Student: The target is a glucokinase sequence from Gammaproteobacteria: MNNDNKRSAGGLGLVGDIGGTNARFALWRGQRLDSIEVLACADYPRPELAVRDYLARIGESVANIDSVCLAGAGPVGAADFRFTNNHWVINRAAFREELGLDHLLLVN

The starting design is a 92-residue minibinder: SEYDILYASLVFKLGLALDDYKEGKISKEEFMREFINIIKDYLPEKKLREIERKLKEAKSPEELEKVKEVALSFLSEELDKAEAAAERAAAQ

Folding the sequences together gives this model.
Amino acid sequence: MNNDNKRSAGGLGLVGDIGGTNARFALWRGQRLDSIEVLACADYPRPELAVRDYLARIGESVANIDSVCLAGAGPVGAADFRFTNNHWVINRAAFREELGLDHLLLVN
Amino acid sequence: SEYDILYASLVFKLGLALDDYKEGKISKEEFMREFINIIKDYLPEKKLREIERKLKEAKSPEELEKVKEVALSFLSEELDKAEAAAERAAAQ
Repeated sequence: MNNDNKRSAGGLGLVGDIGGTNARFALWRGQRLDSIEVLACADYPRPELAVRDYLARIGESVANIDSVCLAGAGPVGAADFRFTNNHWVINRAAFREELGLDHLLLVN
Repeated sequence: SEYDILYASLVFKLGLALDDYKEGKISKEEFMREFINIIKDYLPEKKLREIERKLKEAKSPEELEKVKEVALSFLSEELDKAEAAAERAAAQ
């Protein structure tokens, strides 16, 4: 078996699994996930702030993150992703611009 | 590319589900349903049925880890195909 997830070329990505109460984040680093942290959604008015706090907790600069993928409950086809199980809304363009991202994926 | 970060998200979600099962937070049946739900949109039906069968047959966390690796191999193949197809369409 090959558990190194051969698709990654060693760039820094951030992945998140956004629930109603908690958001779980991890880094995708050179074919490996690390730095898993759990944050309470209620502590952050916007998910951008949760991402920034996550990065601060693990000692990583937002400037080093070029890609983000967040999974959450909500319709995916609009300019805004509105989570159905918490208070967060993501405007895709604003989220990308604020965090300096090359890639942003929002999936159910 | 966006396909790489999508793949990473699938690795993350499958790992979280397996951890929840190993910690006793969910049953094997709940784990199997979650596992299939995570991958169903990315694999053809034949491969989904093969993964479902392997999940049912696995008897240990170590065996479930091996099933996860098989699923990730299938996902890598399908996402590589999707990326190549998107690159061809963009070049036209």

Where do they meet?

Tutor: All structures and binding effects here are computed, not measured. The binder's first helix lies across the target's strands. Binder Ile5 sits against target Val15 and Cys69, Tyr7, Ala8 and Val11 surround target Trp28, and Phe12 reaches target Phe25, Ala26 and Leu33. Binder Lys13 and Asp20 form salt bridges with target Asp17 and Arg24, respectively.

Student: What does lysine in place of the binder's Glu2 do?

Tutor: Predicted binding is sharply reduced against the parent, meaning the best design so far. Glu2 rests on target Leu105; with lysine, no reliable pose emerges. Positive charge may be unfavorable at the start of the helix.

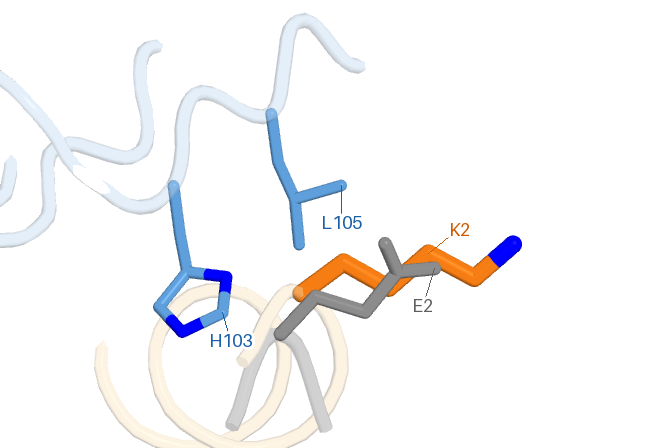
Lysine (orange) in place of Glu2 (gray), overlaid on the parent's pose, with target His103 and Leu105 in blue. In every panel, a dashed line is a polar contact in that particular model; the discussion ignores those that don't recur across predictions.

Student: And glutamate in place of Asp80?

Tutor: It underperforms badly in silico. Asp80, in the fourth helix, has no stable target contact, yet the binder's placement becomes uncertain. The contacts don't explain this.

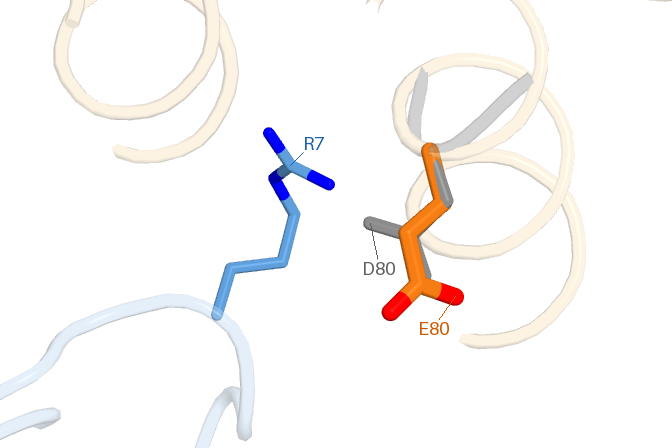
Glutamate in place of Asp80, overlaid on the parent's pose, with target Arg7.

Student: Leucine in place of Tyr7?

Tutor: That is expected to reduce affinity greatly. Tyr7 lies against target Trp28, and the variant has no dependable pose. Leucine is hydrophobic but may be a poor substitute for a broad ring beside tryptophan.

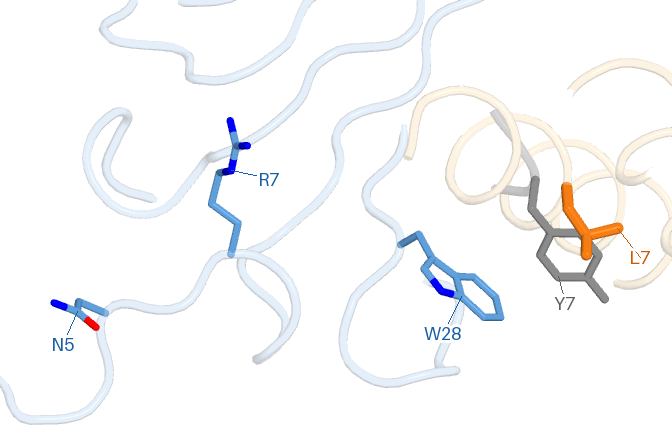
Leucine in place of Tyr7, with target Asn5, Arg7 and Trp28.

Student: What about lysine in place of Leu72?

Tutor: It comes out far behind in the prediction. Leu72 makes no lasting target contact, but the swap leaves docking uncertain. Perhaps a charge here disturbs how the fourth helix packs within the binder.

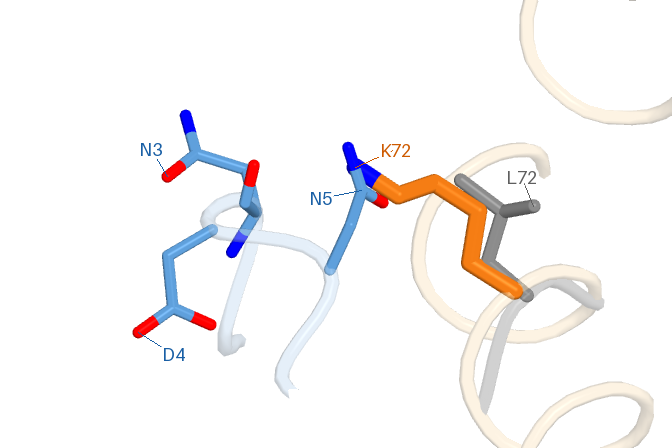
Lysine in place of Leu72, overlaid on the parent's pose, with target Asn3, Asp4 and Asn5.

Student: Methionine in place of Ile5?

Tutor: Predicted binding is much reduced. Ile5 nestles among target Gly13, Val15, Ser67, Val68, Cys69 and Leu105, while methionine yields no convincing pose. This patch may prefer a compact, branched side chain to a long, flexible one.

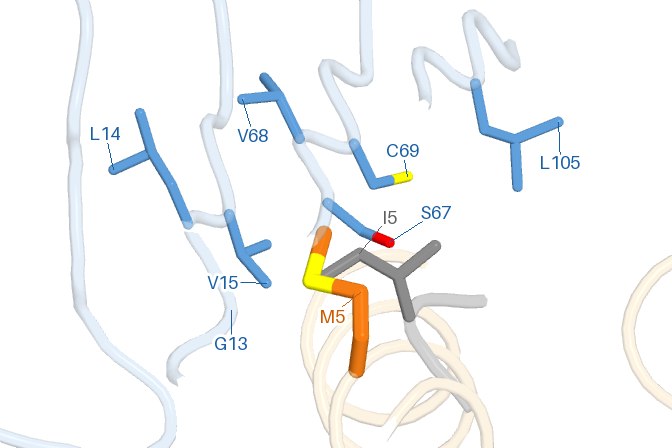
Methionine in place of Ile5, with target Gly13, Val15, Cys69 and Leu105.

Student: Serine in place of Ala8?

Tutor: It outperforms the parent in silico and takes its place. Serine touches target Trp28, as alanine does. Elsewhere, binder Lys13 trades its salt bridge with target Asp17 for a hydrogen bond to the backbone of target Asn108, and binder Lys25 no longer sits near the like-charged target Arg24. The benefit may therefore be indirect.

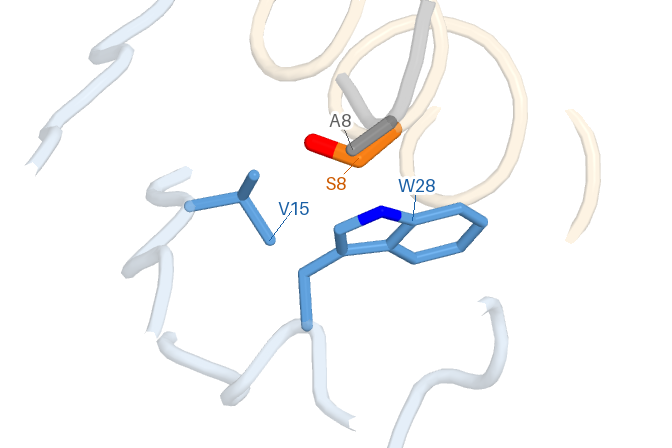
Serine in place of Ala8, with target Val15 and Trp28.

Student: How about leucine in place of Ser9, with tyrosine in place of Asp20?

Tutor: The pair is expected to reduce affinity substantially. In the parent, Ser9 touches target Cys69 and Asp20 pairs with target Arg24; the variant cannot be placed reliably. Crowding, lost charge pairing or both could be responsible.

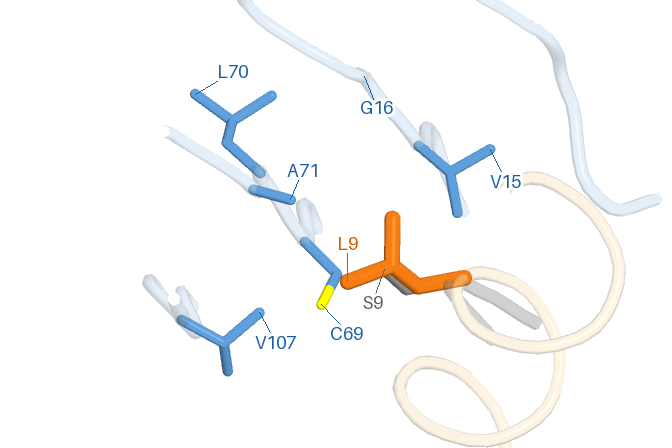
Leucine in place of Ser9, with target Val15, Cys69, Ala71 and Val107.

Student: Tyrosine in place of Phe12?

Tutor: This falls far behind in the prediction. Phe12 spans target Val15 to Asp17, Arg24 to Ala26, Leu33 and Ile36, whereas tyrosine leaves the pose unresolved. Its hydroxyl may be hard to bury in that largely nonpolar patch.

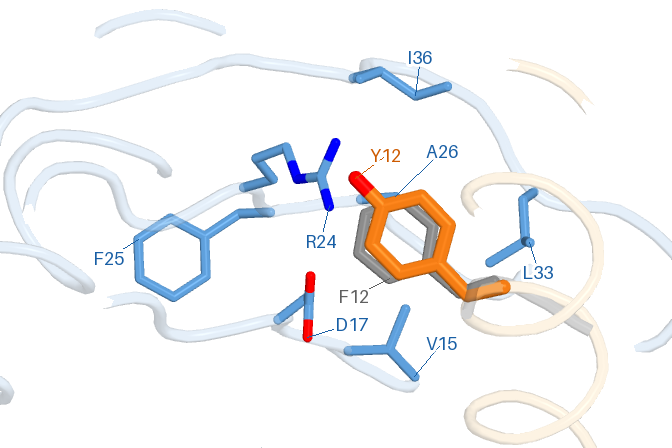
Tyrosine in place of Phe12, with target Val15, Phe25, Ala26, Leu33 and Ile36.

Student: Alanine in place of Val11?

Tutor: It strongly underperforms in silico. Val11 touches both Trp28 and Leu33 on the target, and alanine gives no trustworthy pose. A lone methyl is probably too small to fill that space.

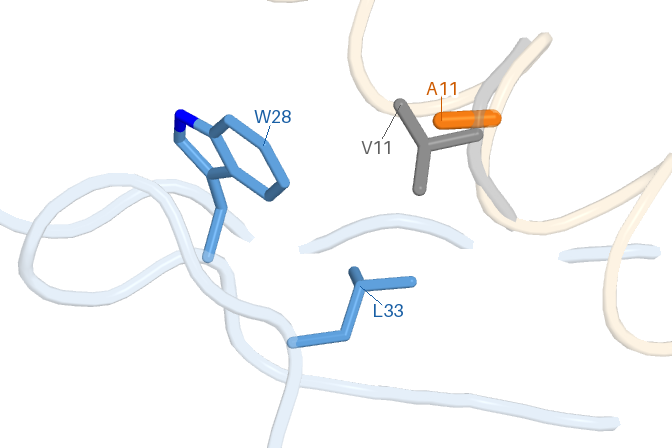
Alanine in place of Val11, overlaid on the parent's pose, with target Trp28 and Leu33.

Student: Tryptophan in place of Leu16, together with tyrosine in place of Asp20?

Tutor: Predicted binding is greatly reduced. Leu16 leans on target Asp17 and Arg24, beside Asp20's salt bridge. With both aromatics, no clear binding mode appears. Bulk and lost charge are plausible causes, but this round cannot separate them.

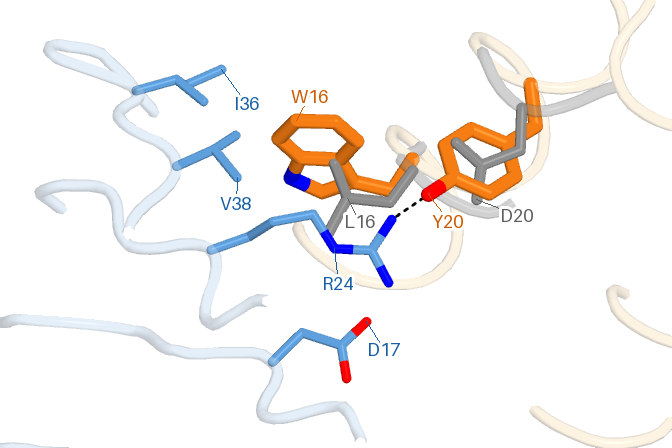
Tryptophan in place of Leu16 and tyrosine in place of Asp20, with target Asp17, Arg24 and Ile36.

Student: Aspartate in place of Ser9, and phenylalanine in place of Lys13?

Tutor: Together they come out far behind in the prediction. Ser9 meets target Cys69, and Lys13 meets target Ala71 and Asn108; the variant's position is uncertain. Burying an acid could be costly, or the ring may not fit.

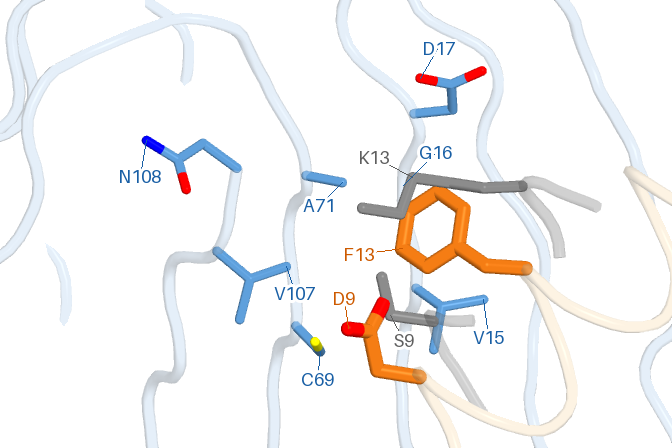
Aspartate in place of Ser9 and phenylalanine in place of Lys13, with target Asp17, Cys69, Ala71 and Asn108.

Student: Leucine in place of Lys13, and threonine in place of Gly15?

Tutor: These swaps are expected to enhance affinity, and both carry forward. Leu13 gives up the hydrogen bond to target Asn108 but lies against target Asp17 and Ala71. Thr15 reaches target Leu33, where glycine has no consistent contact, while binder Phe12 loses touch with target Asp17. Added packing may explain the gain, though neither swap can be credited alone.

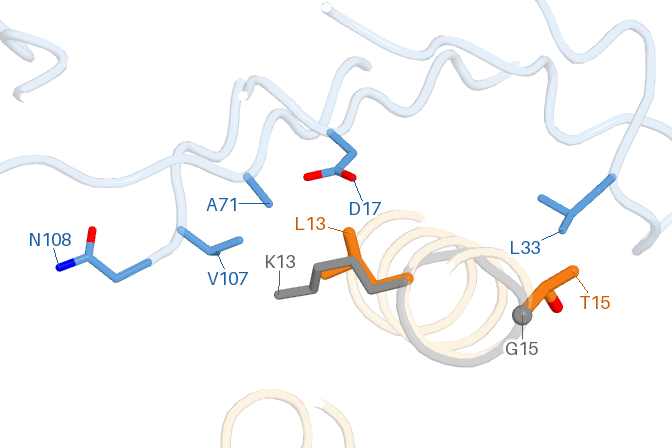
Leucine in place of Lys13 and threonine in place of Gly15, with target Asp17, Leu33 and Ala71.

Student: Asparagine in place of Asp20, plus phenylalanine in place of Tyr42?

Tutor: That underperforms by a wide margin in silico. The salt bridge to target Arg24 disappears, as does the faint contact between Tyr42, in a binder loop, and target Val107. Losing the charge seems the likelier cause, but it isn't isolated here.

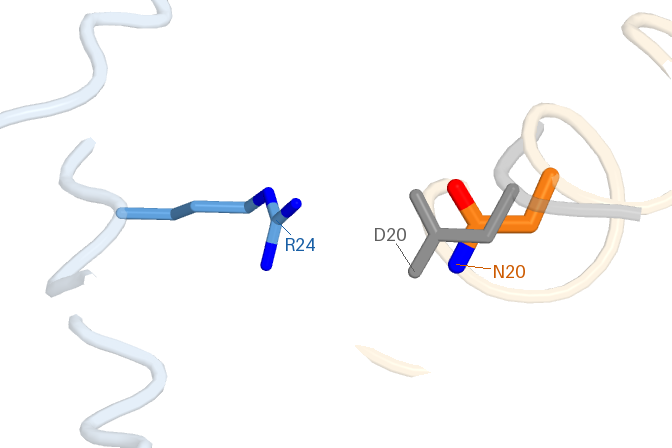
Asparagine in place of Asp20, with target Arg24.

Student: And isoleucine in place of Asp20, alone?

Tutor: Predicted binding is sharply reduced. Isoleucine only grazes target Arg24, where aspartate forms a salt bridge. This suggests the charge pair matters, consistent with the rounds containing tyrosine or asparagine here.

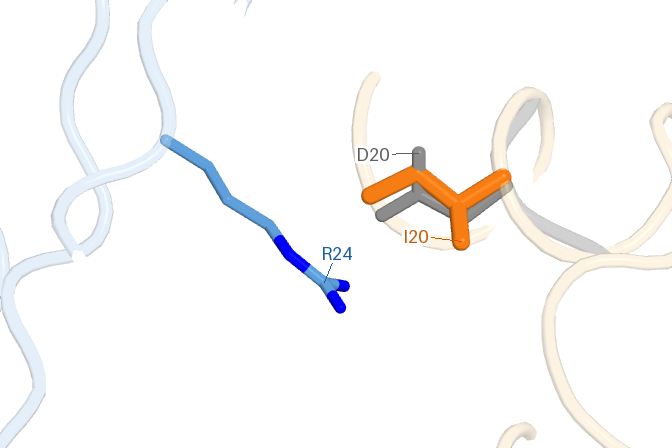
Isoleucine in place of Asp20, with the parent overlaid on the new pose beside target Arg24.

Student: Aspartate in place of the binder's Ser8?

Tutor: It lands far behind in the prediction. Aspartate keeps the contact with target Trp28, adds a hydrogen bond to it and touches target Ala9. However, binder Glu2, Tyr7 and Val11 lose contact with target His103, Trp28 and Leu33, respectively. The new bond apparently cannot repay the lost packing.

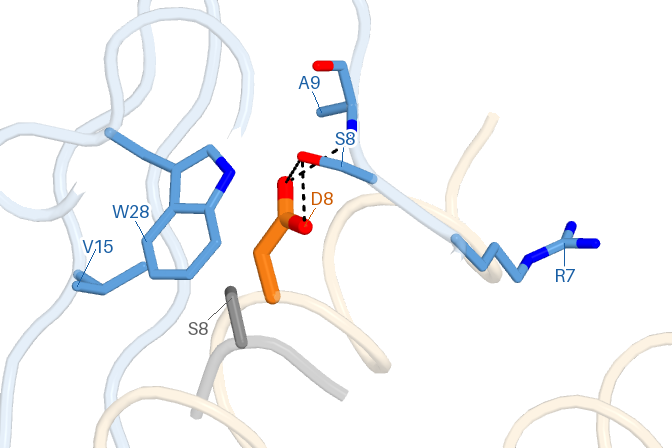
Aspartate in place of binder Ser8, with target Ala9, Val15 and Trp28.

Student: Alanine in place of the binder's Ser8?

Tutor: Predicted binding is improved, making this the parent. Contact with target Trp28 persists, and binder Ile5 gains contact with target Val15. This undoes an earlier favorable swap; the preference may depend on Leu13 and Thr15 now being present, though the contacts don't settle it.

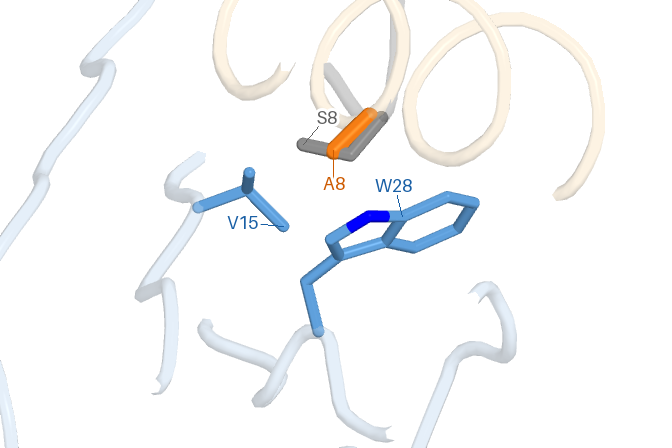
Alanine in place of binder Ser8, with target Val15 and Trp28.

Student: Which design is best overall?

Tutor: That latest parent: SEYDILYASLVFLLTLALDDYKEGKISKEEFMREFINIIKDYLPEKKLREIERKLKEAKSPEELEKVKEVALSFLSEELDKAEAAAERAAAQ

It comes out far ahead of the start in the prediction, with a confidently modelled interface. Its only net changes are leucine in place of Lys13 and threonine in place of Gly15.

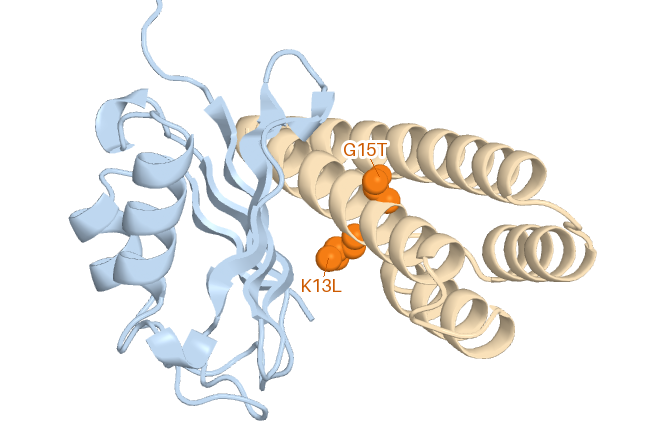
The final complex, with the target pale blue, the binder pale orange, and its changed side chains, Leu13 and Thr15, as orange spheres.

Student: So what does this target want from a binder?

Tutor: The predictions favor a helix with closely fitted hydrophobic side chains: branched Ile5 by target Val15 and Cys69, aromatic Tyr7 and branched Val11 around target Trp28, and Phe12 over target Ala26 and Leu33. They also favor a small, uncharged residue at binder position 8, Leu13 together with Thr15, and an acid at position 20 facing target Arg24. Ser9 and Leu16 seem worth keeping, though their evidence comes only from paired swaps.

They disfavor a hydroxyl on Phe12, an acid at position 8, shrinking Val11 and neutralizing Asp20. Reversing Glu2's charge also costs predicted affinity, as can swaps at positions with no stable target contact, such as Leu72 and Asp80.